Designing an antibody Fv against a putative Fis-like DNA-binding protein

Target, a putative Fis-like DNA-binding protein (residues unprefixed): MNRRIRLNGSNEIGRSVEKSLDEYFRKLDGEPAHNVYEMVIGHVERALLSSIMERAGHNQTHAADMLGMNRNTLRAKLVKYKLA

Starting Fv (heavy chain H:, light chain L:, each numbered sequentially): VH: EVQLVESGGGLVQPGGSLRLSCAASGFVFSYYLMNWVRQAPGKGLEWVGEILGSLDGSTTHYAESVKGRFTISRDDSKNSLYLQMNSLKTEDTAVYYCARPPLPWGSSSDNPGAMMPWGQGTTVTVSS VL: DIVMTQTPLSLSVTPGQPASISCKSSQSWDDEIAATILNWVLQKPGQSPQRLIYEASKRDSGVPDRFSGSGSGTDFTLKISRVEAEDVGVYYCMQEGIVTTFGQGTKLEIK

In silico complex, binder last:
């Protein structure tokens, strides 16, 4: 009986997260893991924001609309993630 | 256990060059943003620059006082961080630390006493 | 060039009394951005700096609730409601954007 829930099928986003975690824990090589949630969600969010900003031609209002995000919230996140 | 060990400091004349190294262990080095921070004798901390992790393109940013003279690089296969210092000035005299700050998007840690790990420092003296 | 100005640069406090440290940024940011990137760190003698406050007002894990941060825009404050002997060290405000800037530091001592 498999006690581990694995994402499979066509969920490419989910599979990418699982693959990244497998690699992370392999590199961790038995050291205690800390802050995995923020590490994963932070890197995913940074990649999302970076990609959408590129597609929006670096127009923050357009990118905010595409993200469904308040423009001021997007600006703060861009600074936080060192993208602006 | 996270460890950062700086090396490569020394005495150098103005206009000279020096390369500092930082050996990292105890964490997945390639995933972390790394800082160089310095402290001149009797002064407070001064950020020198940073290099982002490989997942974030290893992008670098520098303090204005060192931009164009200093270069930060990393070799993730060796868990090593480097600072190449060129055109050194007397005001560059300091103890240089490598540091792993909390991730900029990071939140609180459940680990009490979580710290911004630093090495012991390596001393650079720029003097004629 | 961003300058973070701390006042005072030195504090001598009787145990049990409050302490307050001010930090002013030369960079004008929207209040939301300024809060997002403003941290307070403590460097105890002979130790690595530890983050106390992030996003201007959020305590890091394990930081006692006698520490509180506040402020927005260019003006920020760290308060210690009751200073204890273990609180000695140098306190830095720190603005972390593309460029990171430390304040000058405030040395806290026990009378």

All structures and binding outcomes described here were computed, and none is an experimental result.

1. The first mutant combined H:P104E, H:W105R and H:S108Y. H:Trp105 had rested against the target's Gly42, His43, Arg46 and Tyr81, H:Pro104 grazed Lys80 and Lys82, and H:Ser108 had no stable partner. It came out behind the starting design in the prediction and could not be placed reliably. Arginine probably suited the partly aromatic, partly basic patch less than tryptophan did.

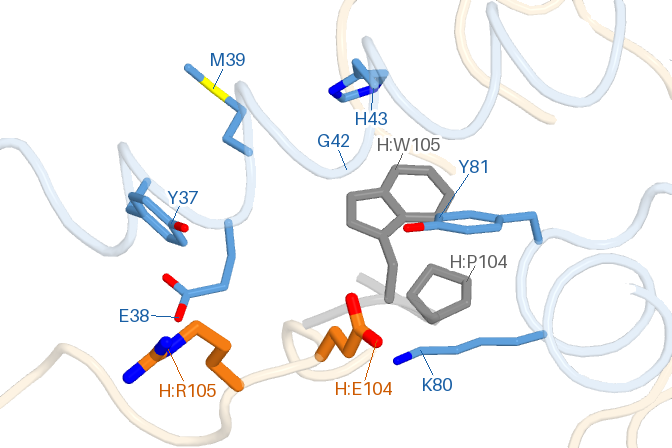
H:W105R and H:P104E overlaid on the earlier pose near Gly42, His43 and Tyr81, with old side chains gray, new ones orange and target residues blue. Each close-up shows one of several predicted models, with close polar atoms joined by dashes; the description keeps to bonds found in a majority of the models.

2. Next came H:S30G, H:L33I and L:T100V. H:Ser30 had brushed Lys27, while Lys82 met H:Leu33 closely and L:Thr100 faintly. The prediction was about level, so the starting sequence remained the working design. H:Ile33 kept the Lys82 contact, and the two marginal contacts that disappeared apparently mattered little.

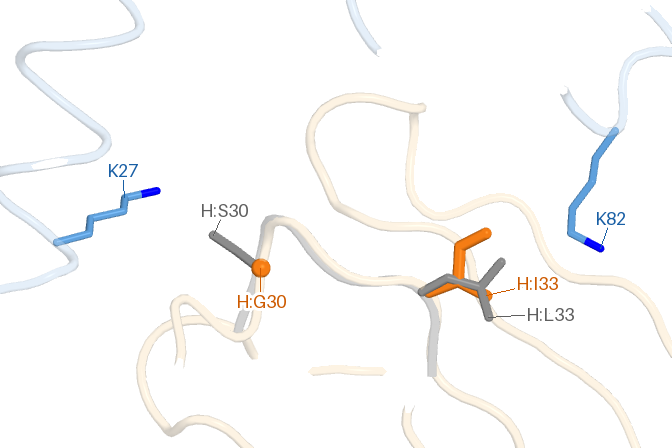
H:L33I and H:S30G with Lys27 and Lys82.

3. H:S109P altered a serine that skimmed Asn35, and L:I33V shortened an isoleucine lying against Arg75, Ala76 and Val79. In the prediction the pair came out behind, with no dependable pose. Valine may have covered that helix less fully, or proline may have strained its loop.

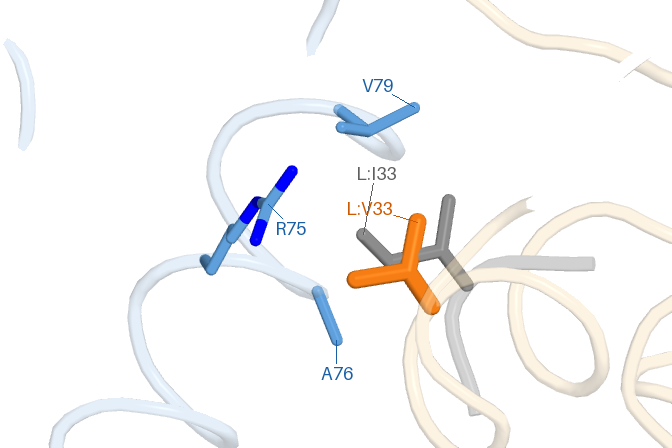
L:I33V beside Arg75, Ala76 and Val79.

4. This mutant carried H:D56L, H:W105F and H:S107G. H:Asp56 had hydrogen-bonded to His43 and formed a salt bridge with Arg46, both also touched by H:Trp105, while H:Ser107 grazed Glu38. It came out behind in the prediction, its placement uncertain. Losing a charge pair and shrinking the aromatic ring could both have contributed.

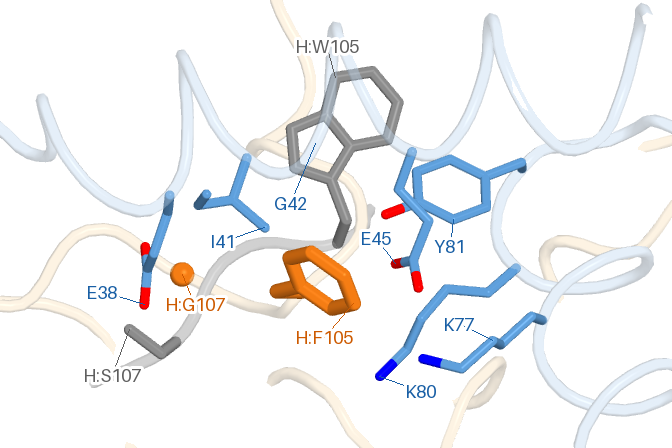
H:W105F and H:S107G near Glu38, Gly42 and Tyr81.

5. L:I33Q changed the residue on Arg75, Ala76 and Val79, and L:E96W one that scarcely reached Lys82. The prediction put this mutant far behind and gave no trustworthy pose. Polar glutamine was plausibly a poor match for alanine and valine, though tryptophan's bulk may also have hurt.

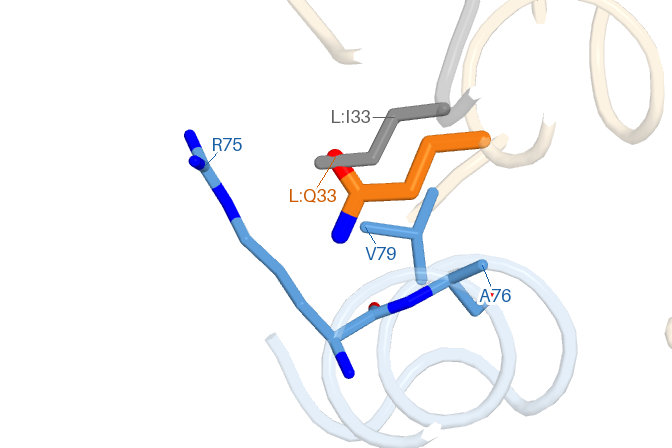
L:I33Q beside Arg75, Ala76 and Val79.

6. H:S30D and L:T36A replaced a serine just reaching Lys27 and a threonine resting on Lys80. The mutant came out ahead in the prediction and became the working design. H:Asp30 formed a salt bridge with Lys27 and L:Ala36 still met Lys80, although L:Glu32 left Ala76. The new charge pair was the likeliest benefit, but neither replacement was tested alone.

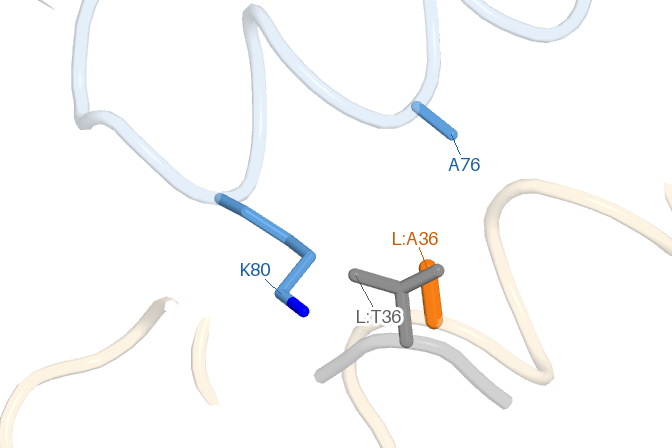
L:T36A with Ala76 and Lys80.

7. H:Y32W, L:I33T and L:G97L followed. H:Tyr32 had brushed His34, L:Ile33 covered its patch around Val79, and the L:Gly97 backbone hydrogen-bonded to Lys82. The result fell far behind in the prediction, without a settled pose. Threonine offered less nonpolar surface than isoleucine, one possible cause among the three changes.

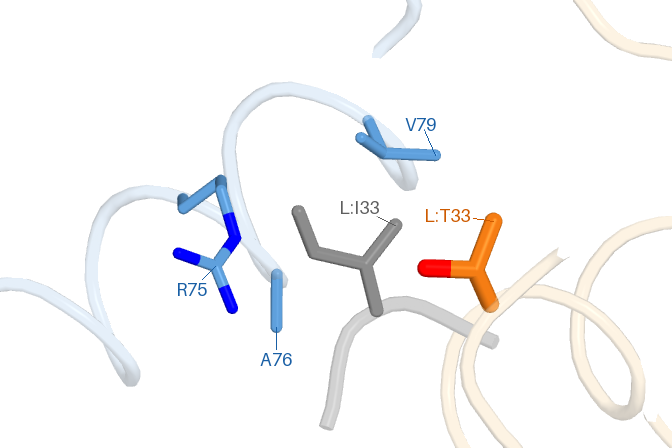
L:I33T beside Arg75, Ala76 and Val79.

8. H:P104V, H:S107R and H:D110L all lay in CDR-H3. In the working design H:Pro104 leaned on Lys82, H:Ser107 grazed Glu38, and H:Asp110 touched His34 and Asn35, with a backbone hydrogen bond to the latter. This mutant came out behind in the prediction. H:Val104 and H:Arg107 only skimmed Lys80, as H:Leu110 did Asn35, and H:Leu103 left Met39. A looser loop apparently outweighed the contacts gained by H:Tyr31 and L:Trp29.

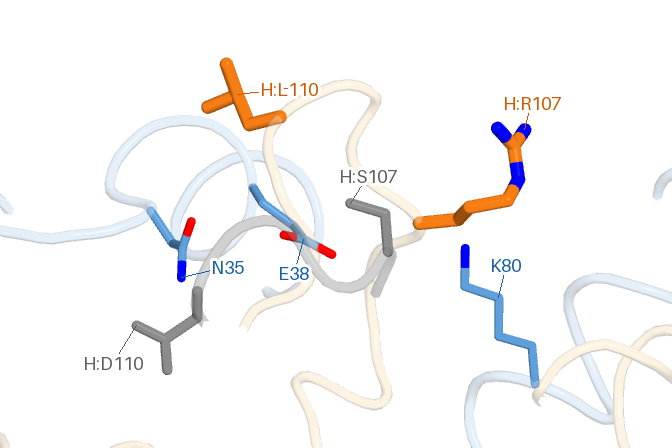
H:D110L and H:S107R near Asn35, Glu38 and Lys80, with the old binder overlaid on the new pose.

9. H:S107R returned alongside H:E50W and H:L55V. H:Ser107 had lain at the edge of Glu38, H:Glu50 was salt-bridged to Lys82, and H:Leu55 touched His43. Coming out ahead in the prediction, this became the working design. H:Trp50 lay against Lys82, H:Val55 against His43 and H:Arg107 against Lys80, while H:Tyr31 and H:Pro104 gained packing with His43. The added packing seemingly outweighed the lost salt bridges from H:Glu50 to Lys82 and L:Glu55 to Lys80; lysine's long hydrocarbon stem can accept nonpolar partners.

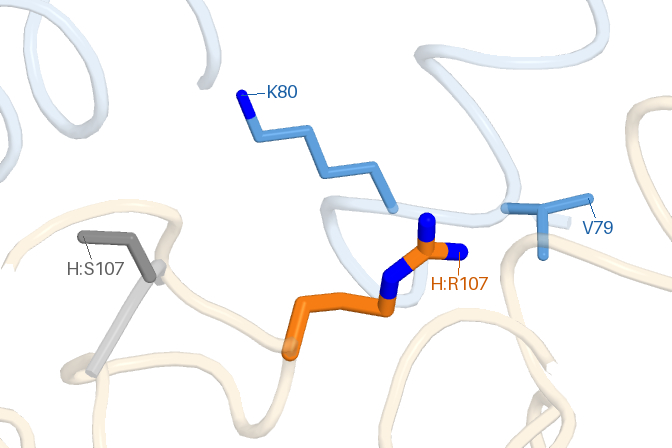
H:S107R near Val79 and Lys80, with the old binder overlaid on the new pose.

10. The replacements were H:G26Y, H:D30N and H:R107K. H:Gly26 had grazed Glu31, H:Asp30 paired with Lys27, and H:Arg107 lay along Lys80. In the prediction the mutant came out far behind, its pose unresolved. Neutral asparagine could not keep the salt bridge, which may explain part of the drop.

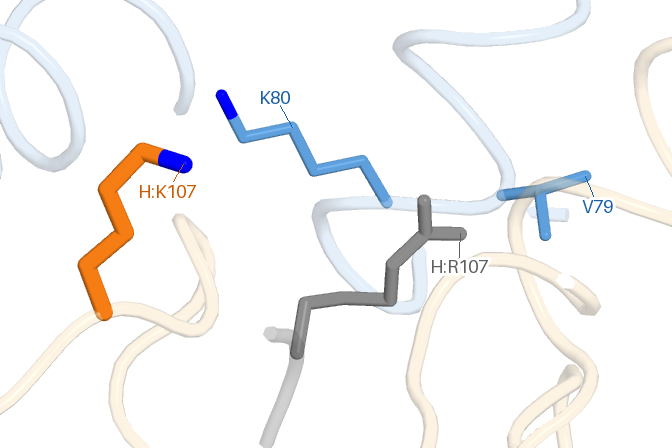
H:R107K overlaid on the earlier pose near Val79 and Lys80.

11. H:N111D, L:A36L and L:G97R were made together. H:Asn111 had hydrogen-bonded to Asn35, L:Ala36 by now lacked a steady partner, and the L:Gly97 backbone bonded to Lys82. The mutant came out ahead in the prediction and was carried forward. H:Asp111 hydrogen-bonded to His34, H:Ser109 took over Asn35, and L:Leu36 reached Ala76. L:Arg97 kept the Lys82 bond and added one to the Ala84 backbone. Any of these additions could have helped.

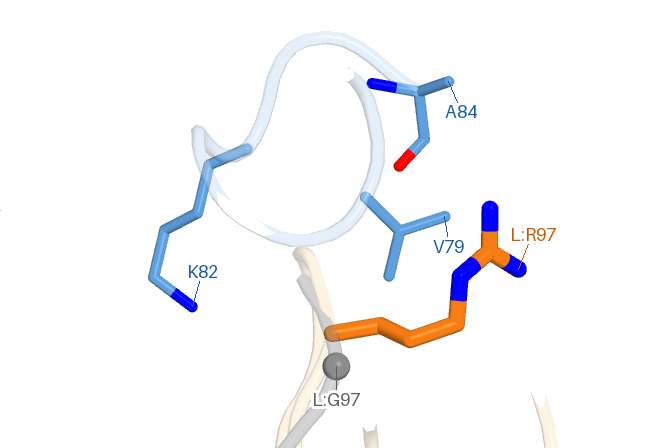
L:G97R with Val79, Lys82 and Ala84.

12. H:D30I, H:Y31W and L:I33Y changed the partner of Lys27, the ring on Tyr24, Met39 and His43, and the isoleucine on the Val79 patch. The prediction placed the mutant far behind. H:Trp31 additionally reached Ser20 and Val40, but H:Ile30 touched Lys27 without a salt bridge, L:Tyr33 missed Ala76, and the hydrogen bonds to Asn35 and Ala84 vanished. Broader contact apparently could not make up for those specific interactions.

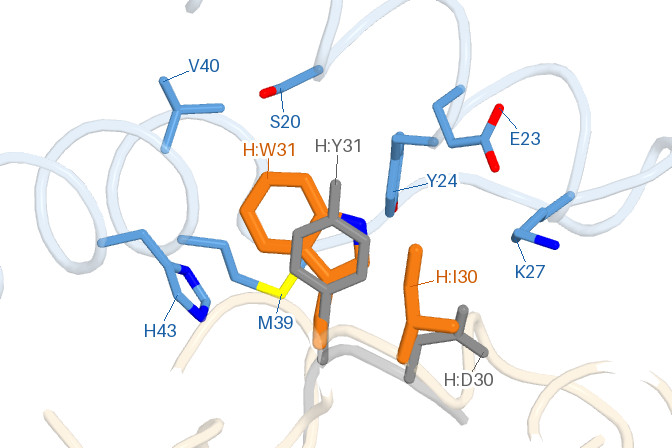
H:Y31W and H:D30I among Ser20, Tyr24, Lys27, Met39 and His43.

13. Another mutant joined H:Y31F, H:D111I and L:D30N. H:Tyr31 had a backbone hydrogen bond to His43 besides its packing, H:Asp111 bonded to His34, and L:Asp30 paired with Arg75. It came out behind in the prediction. H:Phe31 kept the packing without the bond, H:Ile111 shifted to Asn35, and L:Asn30 disengaged. The lost polar contacts probably cost it, as may a close approach between positively charged H:Arg107 and Lys80.

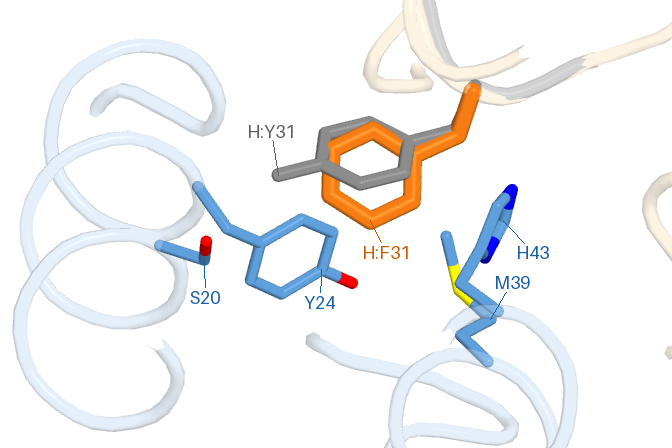
H:Y31F with Ser20, Tyr24, Met39 and His43.

14. H:D30S, H:S109P and L:L36A replaced the residues engaging Lys27, Asn35 and Ala76, respectively. This combination came out far behind in the prediction, and no reliable complex emerged. It presumably gave up a salt bridge, a hydrogen bond and a nonpolar contact at once.

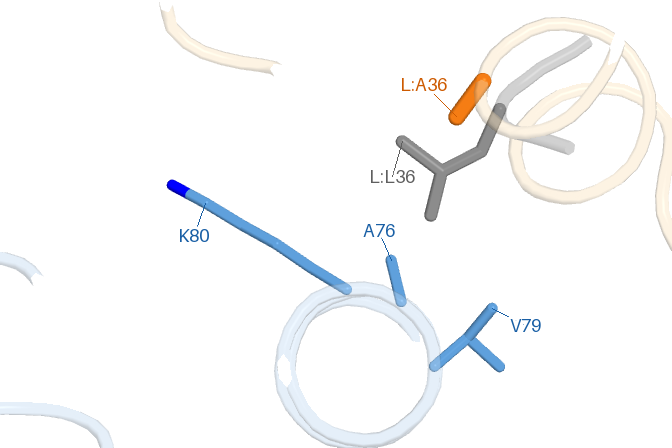
L:L36A overlaid on the earlier pose near Ala76, Val79 and Lys80.

15. H:L33D and L:L36Y exchanged leucines that had rested on Lys82 and Ala76, respectively. The prediction left the pair far behind. H:Asp33 formed a salt bridge with Arg46 instead, L:Tyr36 moved to Lys80, and H:Leu103 and H:Pro104 lost packing across Asn35, Glu38 and Met39. These changes suggested a shifted fit that the new charge pair did not repay.

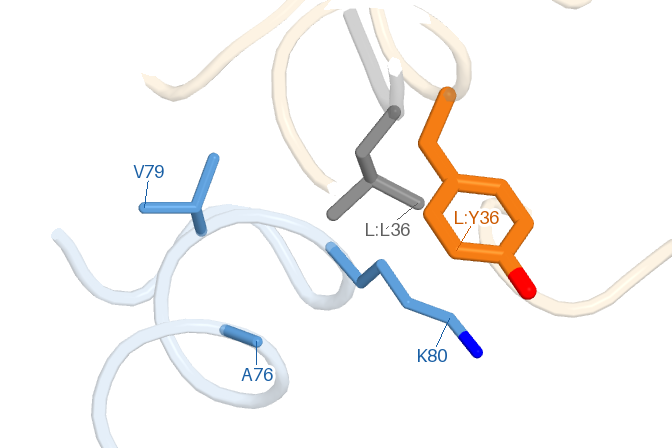
L:L36Y with Ala76, Val79 and Lys80.

16. CDR-H1 received H:V28L, H:Y31L and H:L33F. H:Val28 had nestled against Tyr24, Lys27 and Leu28, H:Tyr31 against Tyr24, Met39 and His43, and H:Leu33 against Lys82. The mutant came out far behind in the prediction, with no convincing placement. All the new side chains were hydrophobic, so shape probably mattered as well.

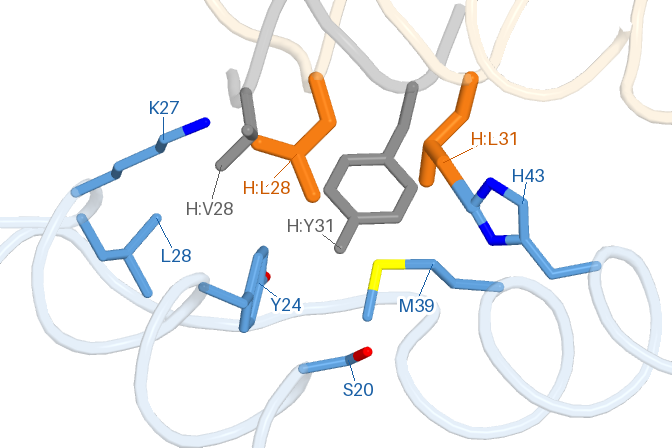
H:Y31L and H:V28L near Tyr24, Lys27, Leu28, Met39 and His43.

17. H:Y31M and H:D56Q altered two residues hydrogen-bonded to His43, and H:D111Y one bonded to His34. In the prediction they came out far behind. H:Gln56 kept its bond, H:Met31 retained only packing, H:Tyr111 moved to Asn35, and H:Leu103 left Glu38. The missing bonds may have mattered, although the contacts did not fully explain so large a drop.

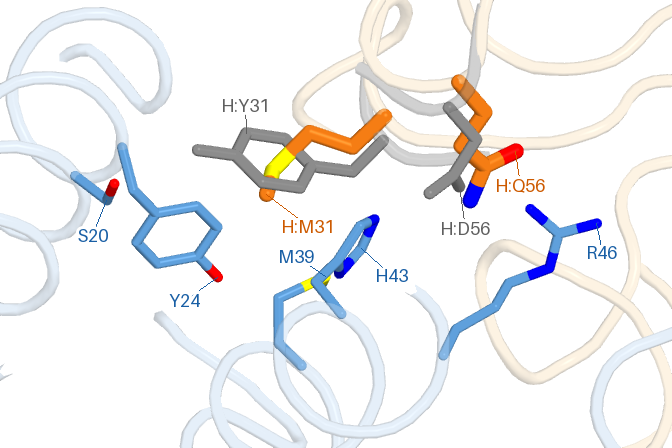
H:Y31M and H:D56Q with Tyr24, Met39, His43 and Arg46.

18. H:D30R and H:D111S replaced the aspartates facing Lys27 and His34. The mutant came out far behind in the prediction and could not be positioned with confidence. Arginine was likely repelled by Lys27, and serine may have been too short for His34.

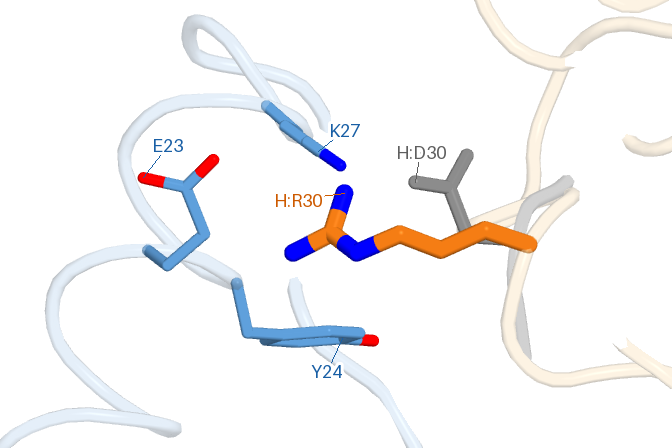
H:D30R overlaid on the earlier pose near Glu23, Tyr24 and Lys27.

The best design overall was mutant 11, carrying H:S30D, H:E50W, H:L55V, H:S107R, H:N111D, L:T36L (by way of alanine) and L:G97R. It came out far ahead of the start in the prediction, with moderate confidence in its modelled interface.

Final sequence: VH: EVQLVESGGGLVQPGGSLRLSCAASGFVFDYYLMNWVRQAPGKGLEWVGWILGSVDGSTTHYAESVKGRFTISRDDSKNSLYLQMNSLKTEDTAVYYCARPPLPWGRSSDDPGAMMPWGQGTTVTVSS VL: DIVMTQTPLSLSVTPGQPASISCKSSQSWDDEIAALILNWVLQKPGQSPQRLIYEASKRDSGVPDRFSGSGSGTDFTLKISRVEAEDVGVYYCMQERIVTTFGQGTKLEIK

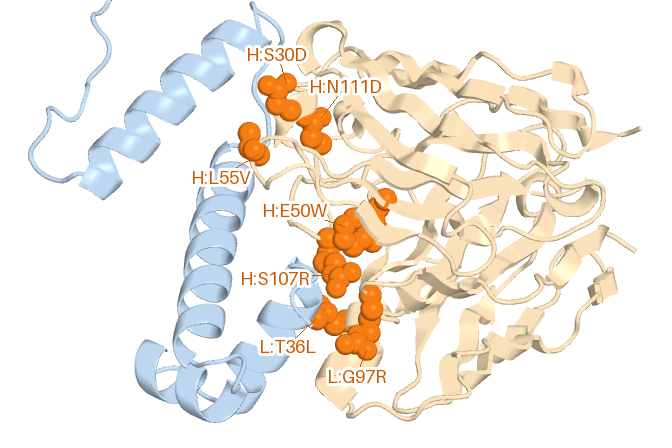
The final complex, with the target pale blue, the binder pale orange and side chains that differ from the start as orange spheres.

Against this target, the predictions favored closely fitted packing on the helices. That meant valine at H:28 and tyrosine at H:31 around Tyr24, tryptophan at H:105 by His43 and Tyr81, and the aliphatic L:Ile33 and L:Leu36 around Ala76. In the best design, H:Leu33, H:Trp50 and L:Ile98 gave Lys82 a nonpolar surround, and L:Arg97 hydrogen-bonded to Lys82 and Ala84.

Around that packing, the predictions favored aspartates at H:30 for Lys27, L:30 for Arg75, H:111 for His34 and H:56 for His43. They disfavored mutants that removed these acids, put proline at H:109, or replaced H:Tyr31, H:Trp105 or L:Ile33, even with similar residues. Because every mutant combined replacements, each of these single-position preferences remained an inference.